# Side-chain replacements in a minibinder against a CoA-binding protein

The site on this CoA-binding protein from Myxococcia posed a mixed chemical problem. Nonpolar side chains lay among glycine- and proline-rich loops, with both acidic and basic residues nearby. A binder had to cover the greasy surface while accommodating polar backbone groups and charges of either sign.

Target sequence, possibly a single domain of the protein: MGLAVAPETAETSRVELPSHVADLLGRTRRQGTIVAVLGASNDRSKFGNIIVRDLVRKGFSVRPINPHASEVCGLPCHPTLAAAGRIHIADFVVPPEVSRRIVSDLKGSEADVLWFQPGSFDAEVVALARTKVPLVVAGPCIMVEAE

Starting minibinder, 70 residues with three helices: MSFEERFKEFVEYFRNYYESAKRKGGSEELLNLLKNMLRMLDKGYKFMSKLPPETRDKVLEAFLKDLMFP

Backbone model:
């Protein structure tokens, strides 16, 4: 069993997230919310850099994931999601084929939520993710949702 | 859905975030990063929309992948 969110975005539209996901993003909970950013980068022109910096500024406990870096934005960087320990939200900022490979290897205990940024998923990835965890978010940008 | 449509949805998500952050007085560093990203996306899209339709989606996909991911 799994949940997928297909939120609408626009200045006049509302985005609905599962209540547990909304809780994890709540301003009073952020210190205890651990977000892994898969595709994190020290290249300041990349979304993986911007997202790490934004989430840190907003008070989340961020764990960058990138097999080619030991440090991202001054934080220890882990080579895989599994190496990063227990995570609340795994935020995917990688191409869909990379997302698929990572998701196919998941046991389902690594994170509470699999969150795919725009450009990081297709229908196959989402379907596979639903077999791994109950909470899947695909489409919305986590920076937008975590005001 | 075409890749072009997905690309436009992606740009719109970040445009909304940038405008919201700007209205709320977000840090100059964050605003500059988002503005830069949006400028690059816009320039890339404008250039590639002049390409033949049969190659456009592939080139846009490669551009987005190179821009967004390490």
């Amino acid at each position: 069993m799994g949940l997928a969110v297909a939120p609408e975005t626009a200045e006049t539209s509302r985005v609905e997230l599962p209540s547990h996901v909304a809780d994890l993003l709540g301003r009073t909970r952020r210190q205890g919310t651990i977000v892994a950013v898969l595709g994190a980068s020290n290249d300041r022109s990349k979304f993986g850099n911007i997202i790490v910096r934004d989430l840190v500024r907003k008070g989340f406990s961020v764990r960058p994931i990138n097999p080619h870096a030991s440090e991202v934005c001054g934080l220890p960087c882990h080579p895989t999601l599994a190496a990063a320990g227990r995570i609340h939200i795994a935020d995917f900022v990688v191409p869909p084929e990379v997302s698929r490979r990572i998701v196919s290897d998941l046991k389902g205990s690594e994170a509470d939520v699999l969150w795919f940024q725009p450009g990081s998923f297709d229908a196959e990835v989402v379907a596979l993710a639903r077999t791994k965890v109950p909470l899947v978010v695909a489409g919305p940008c986590i920076m937008v949702e975590a005001e | 859905m075409s890749f072009e449509e997905r690309f436009k949805e992606f740009v719109e998500y970040f445009r909304n975030y940038y405008e919201s952050a700007k209205r709320k007085g977000g840090s100059e560093e964050l605003l500059n990063l988002l503005k830069n990203m949006l400028r690059m996306l816009d320039k890339g899209y404008k250039f590639m929309s002049k390409l033949p339709p049969e190659t456009r989606d592939k080139v846009l996909e490669a551009f987005l992948k190179d821009l967004m991911f390490p």

All structures and outcomes described here were computed rather than measured. Each mutant was built on the current lead and compared with it. Residues belong to the binder unless marked as the target's.

## Y17S

The predicted verdict on Y17S, in helix 1, was beneficial. Tyrosine had rested against target V144, whereas serine only grazed target C141 and V144. The binder shifted, bringing F10 against target G119 and Y13 against target F121, although F69 lost a backbone hydrogen bond to target K46. Removing the ring may have let the helix settle more closely. This mutant became the current lead.

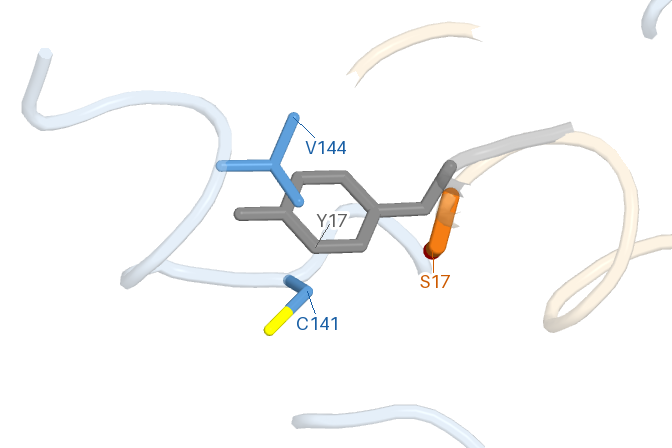
Y17S near target C141 and V144, with the old binder laid onto the new pose; close-ups show old side chains in gray, new ones in orange and target residues in blue. In every panel, a dashed line is a polar contact in that particular model; the text counts only contacts that most of the models share.

## L33M and K65R

With L33M and K65R, modelled target binding was preserved. In helix 2, methionine kept leucine's contacts with target F47 and I50 and also reached target K46. In helix 3, arginine stayed against target P95 but lacked lysine's salt bridge to target E97. Both replacements were chemically conservative, and neither was kept.

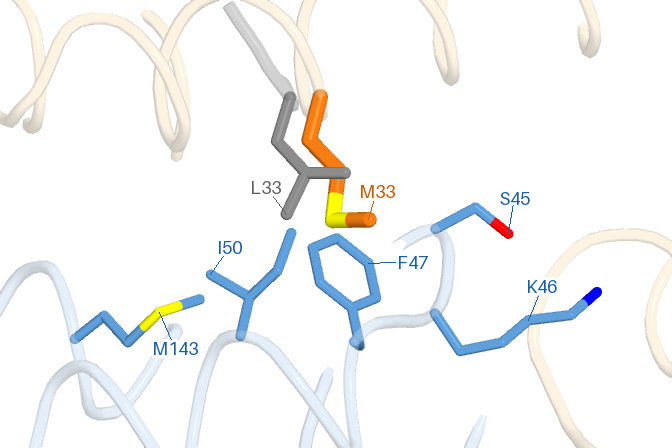
L33M with target K46, F47 and I50.

## L30Y

In terms of predicted binding, L30Y was a large step backward. Leucine in helix 2 had lain against target M143, and with tyrosine no reliable complex emerged. The longer, rigid side chain may not have fitted there.

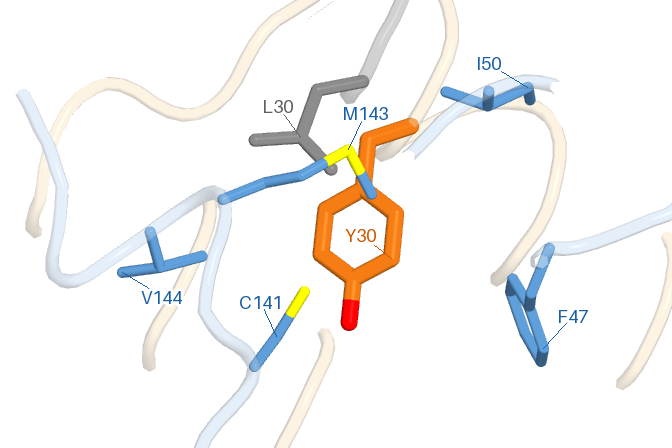
L30Y with target C141, M143 and V144.

## K24E

Binding-wise, the K24E variant was predicted to be severely impaired. Lysine in helix 1 had formed a salt bridge with target E145 and touched target E147. The mutant could not be placed with confidence, plausibly because its new carboxylate was repelled by those two glutamates.

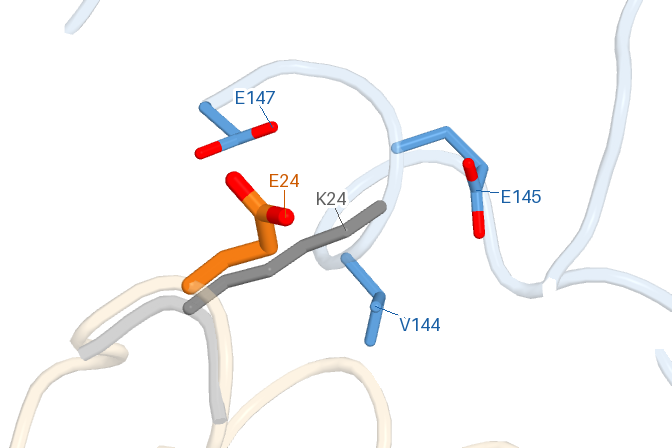
K24E near target E145 and E147, with the variant laid onto the earlier design's pose.

## K24Y and F69L

The computed verdict on K24Y with F69L was inconsequential. Y24 left the target's glutamates for target S13 and R14, hydrogen-bonding to the latter's backbone. In the terminal loop, L69 retained target P95 and gained a backbone hydrogen bond to target K46. It lost target V93 and V94, but M68 reached target V93 and P95 as the binder shifted. Gains may have offset losses, and the current lead stood.

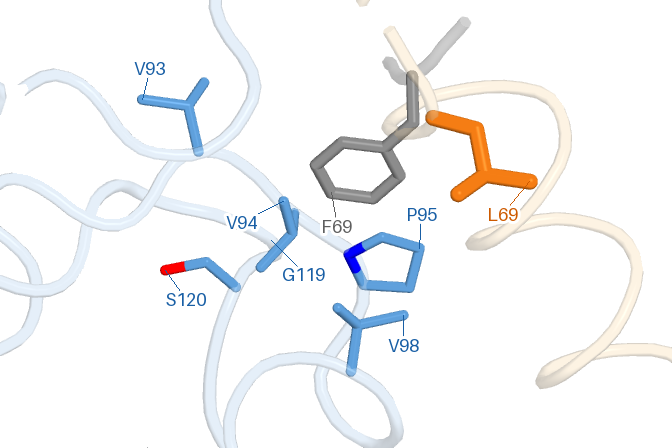
F69L with target V93, V94 and P95.

## K24Y and M37I

With K24Y and M37I, expected target binding was diminished. Y24 again gave up the salt bridge and lay against target R14, this time without the hydrogen bond. I37, in helix 2, touched target F47 as methionine had. The lost polar interaction or isoleucine's branched shape could have been responsible, but the pair did not separate them.

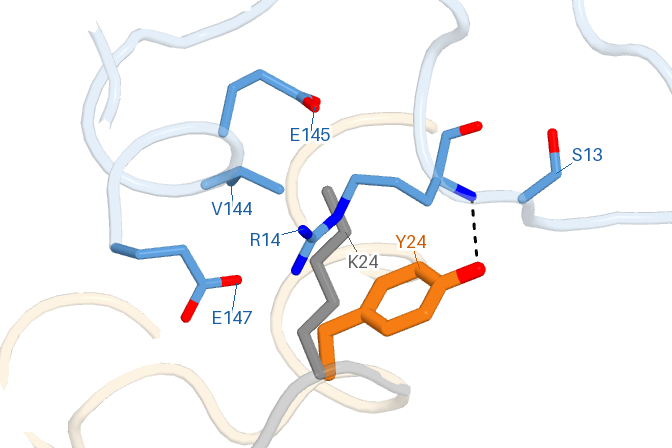
K24Y with target R14, E145 and E147.

## D66R

For predicted binding, D66R in helix 3 was a step backward from the current lead. Both residues made a backbone hydrogen bond to target K46, and the mutant even added contacts through F69 and P70. The contacts did not explain the decline, though a positive charge near the target's lysine may have been unfavorable.

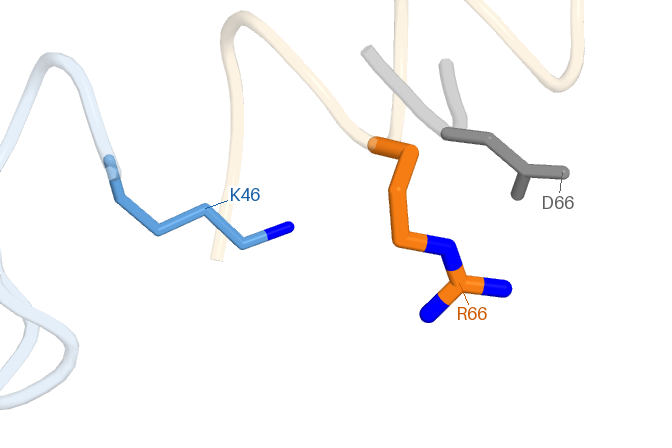
D66R beside target K46.

## L34F

The L34F variant was predicted to bind better. Leucine in helix 2 had touched target F47, whereas phenylalanine lay against target C141 and V144, and F10 gained a contact with target P118. The ring probably covered this nonpolar patch more fully. L34F joined Y17S in the current lead.

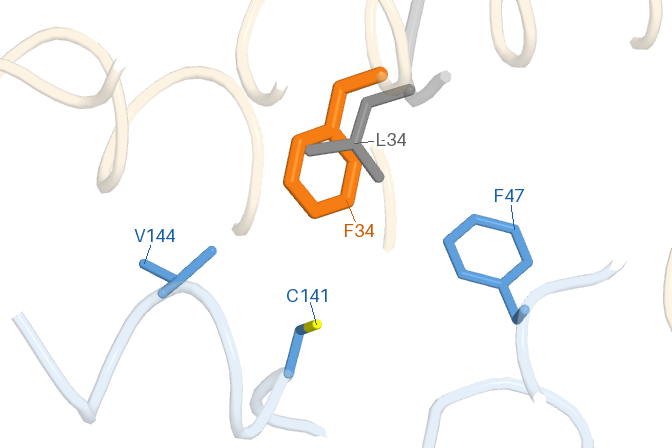
L34F with target F47, C141 and V144.

## L33A

The modelled effect of L33A was inconsequential. Alanine kept target F47 but no longer reached target I50. F34 picked up target F47, while M68 lost it and A21 lost target V144. Bulk at position 33 appeared dispensable, but the current lead kept leucine.

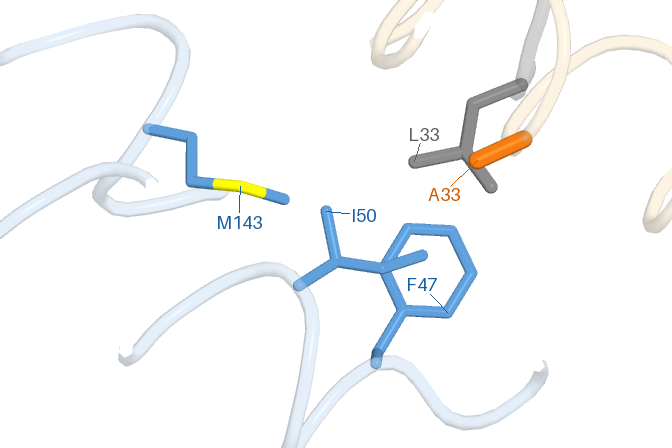
L33A with target F47 and I50.

## N16Y and S17N

With N16Y and S17N in helix 1, predicted target binding was enhanced. N16 had made no stable contact, whereas Y16 spread across target A6, P7, A10, V15 and P140 and hydrogen-bonded to the backbone of target V15. Serine had only skimmed the surface, but N17 met target P140 and C141 and hydrogen-bonded to the backbone of target G139 and C141. The binder shifted, and K24 gained a salt bridge to target E147.

A broad ring and a compact amide seemed well matched to these loops, although their separate contributions were unknown. Both were carried forward.

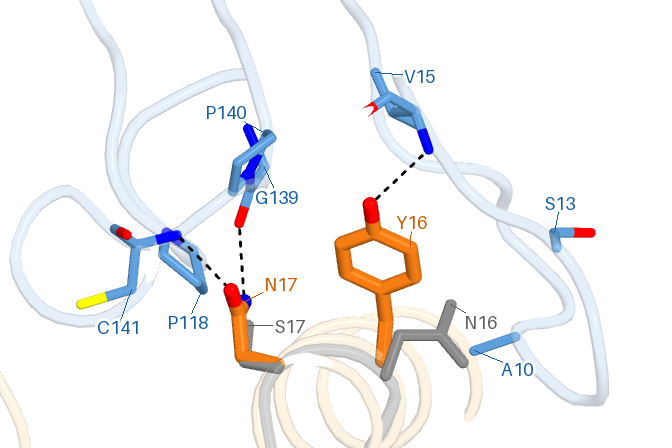
N16Y and S17N with target A10, V15, G139, P140 and C141.

## L30I and L33A

In terms of computed binding, L30I with L33A was neither a gain nor a loss. I30 held target M143 but lost target V144, and A33 again lost target I50. E29 gained a salt bridge to target R53, while K24 lost its bridge to target E147. Position 30 apparently tolerated an aliphatic residue of leucine's size. The pair was not adopted.

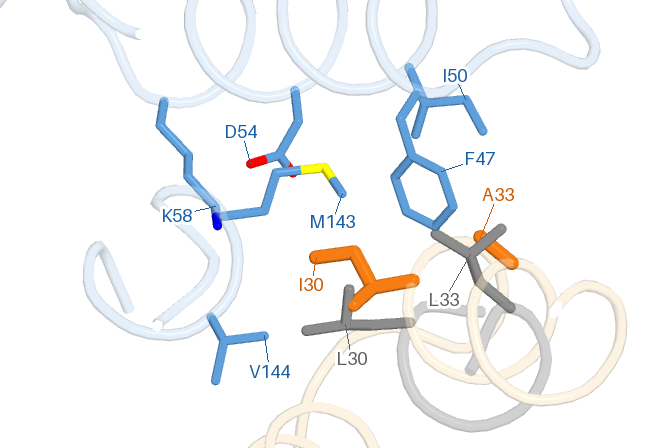
L30I and L33A with target F47, I50, M143 and V144.

## E12S

Predicted binding of the E12S variant was essentially unchanged. Glutamate in helix 1 had touched target E8 and hydrogen-bonded to the backbone of target A10, while serine merely brushed target P7 and E8. The bond may have been worth little, or offset by relief from two neighboring acids. The current lead kept E12.

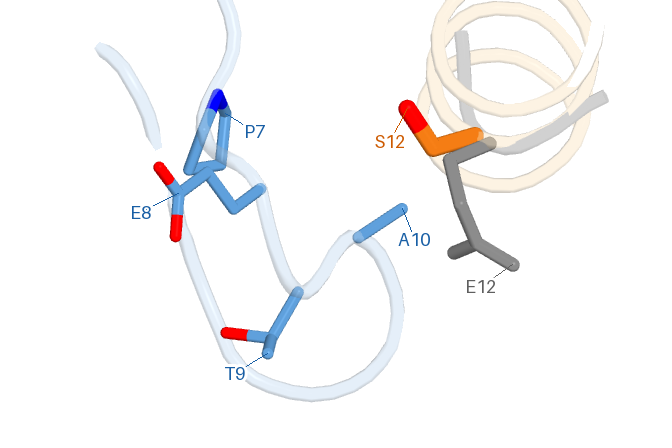
E12S with target P7, E8 and A10.

## L33W and F69Y

The predicted verdict on L33W with F69Y was neutral. Tryptophan touched target F47 and I50, as leucine had. Y69 lost target V93 but added hydrogen bonds involving target K46 and the backbone of target G119. Elsewhere, Y16 lost target P140 and K24 lost its bridge to target E147. These exchanges may have cancelled out, and neither replacement was kept.

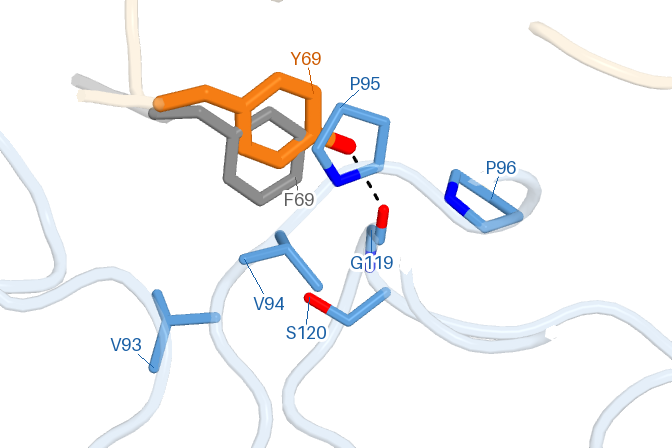
F69Y with target V93, V94, P95 and G119.

## K65R

With K65R alone, modelled target binding was preserved. Lysine now only grazed target K46, whereas arginine reached target P95 and formed a salt bridge with target E97. Such bridges often yield little when exposed to water, which might explain the result. The current lead was unchanged.

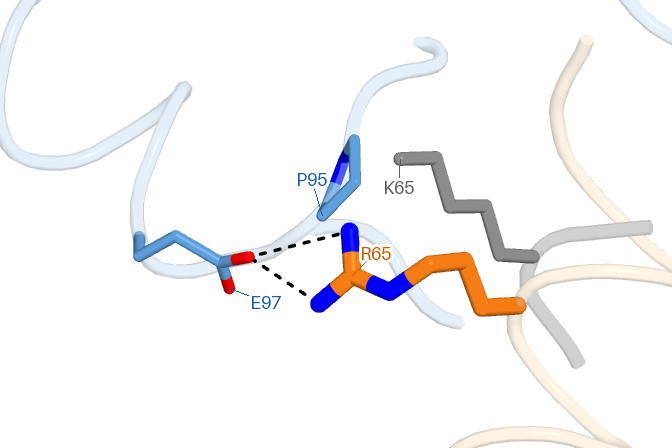
K65R with target P95 and E97.

## N17Y and M37Q

For expected binding, N17Y with M37Q fell far behind the current lead, and no dependable bound arrangement was found. Tyrosine replaced the amide that had bonded to the backbone of target G139 and C141, while glutamine put a polar group where methionine had met target F47. Either could have disrupted the interface.

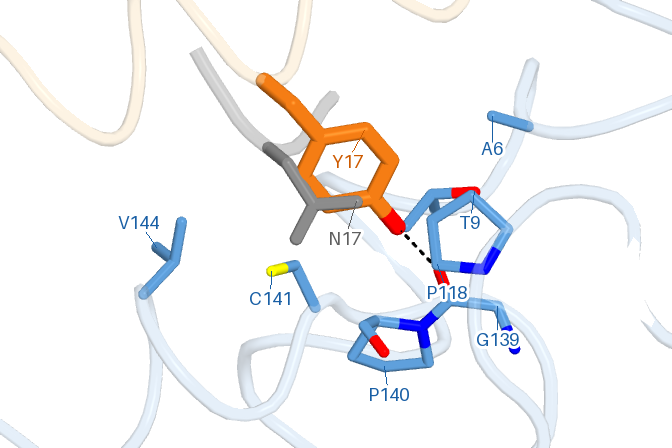
N17Y with target G139, P140 and C141.

## N17H and F69H

The variant carrying N17H and F69H was predicted to be greatly impaired. H17 kept the hydrogen bond to target C141 but not that to target G139, and H69 lost its contact with target G119. The binder shifted, separating Y13 from target F121 and Y16 from target A6 and P7. A ring at position 17 may have displaced helix 1, though the more polar residue at 69 could also have contributed.

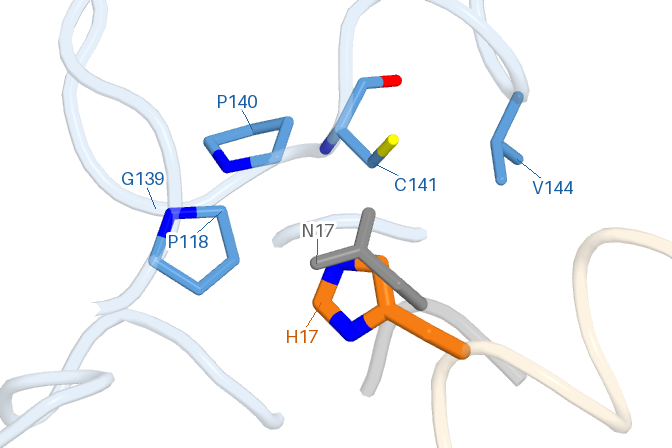
N17H with target G139, P140 and C141.

## L67E

The computed verdict on L67E, in helix 3, was detrimental. Leucine had lightly touched target S45 and K46, and glutamate brushed only the lysine, forming no salt bridge. K24 also lost its bridge to target E147. The sparse local contacts offered no clear explanation.

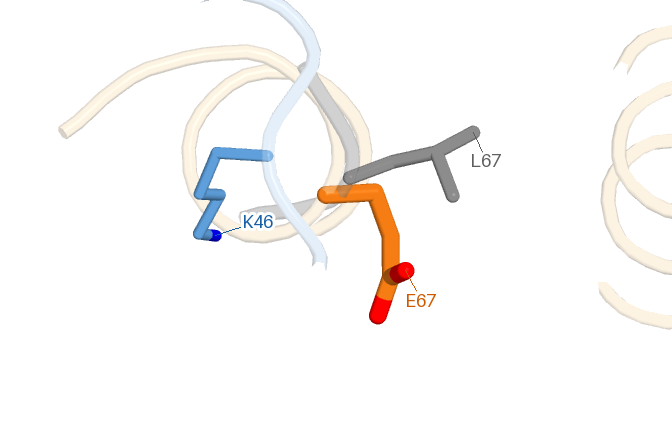
L67E beside target K46.

## N17F and E61D

With N17F and E61D, predicted target binding was sharply diminished. F17 touched target P118, P140, C141 and V144 but could not make asparagine's hydrogen bonds, and Y13, F14 and Y16 each lost a target contact. In helix 3, D61 made no persistent contact, whereas glutamate had sat near the like-charged target E97. Position 17 seemed the likelier cause, although it was not isolated.

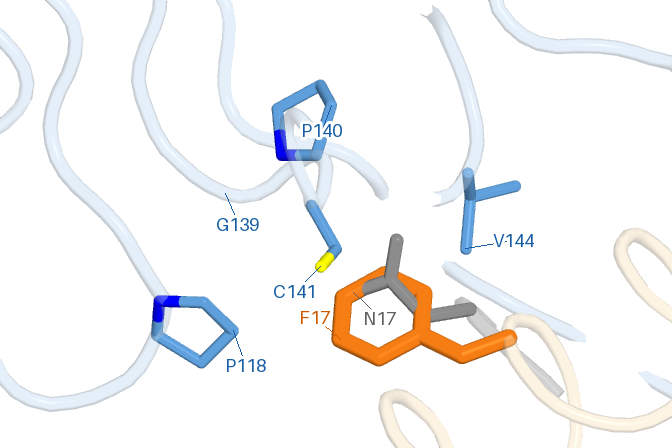
N17F with target P118, G139, P140, C141 and V144.

## The final design

The best design arose from the N16Y and S17N mutant and differed from the start by N16Y, Y17N and L34F. It was predicted to bind far better than the starting design, with a confidently modelled interface.

Final sequence: MSFEERFKEFVEYFRYNYESAKRKGGSEELLNLFKNMLRMLDKGYKFMSKLPPETRDKVLEAFLKDLMFP

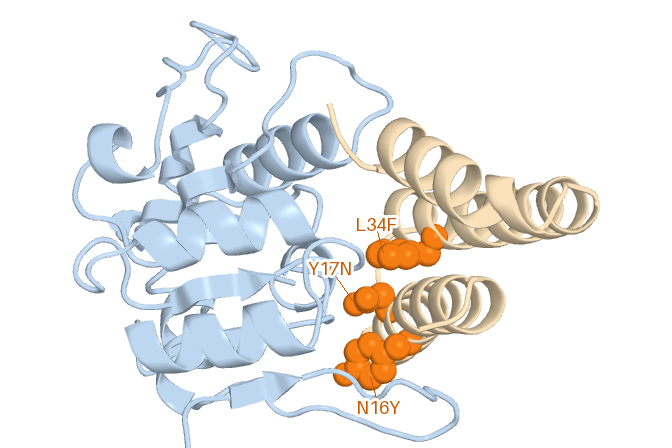
The final complex, with the target in pale blue, the binder in pale orange and side chains that differ from the start as orange spheres.

## What the predictions favored

The predictions favored tyrosine at position 16, over the target's N-terminal loop, paired with asparagine at 17 to bond to the backbone of target G139 and C141. Serine at 17 had already improved on tyrosine, and every mutant that restored a ring there fared far worse, although each carried a second replacement. Helix 2 was best served by phenylalanine at 34, against target C141 and V144, and by leucine or isoleucine at 30, against target M143.

Lysine suited position 24 beside target E145 and E147, though tyrosine was tolerated in one pairing. Y13, F14 and M37 supplied nonpolar contacts around target P118, F121 and F47, and F69 covered target V93 to P95, but none was varied alone. Positions 12, 33 and 65 tolerated the replacements tried, without predicted gain. The choices to avoid were a ring at 17, tyrosine at 30, glutamate at 24 or 67, and arginine at 66.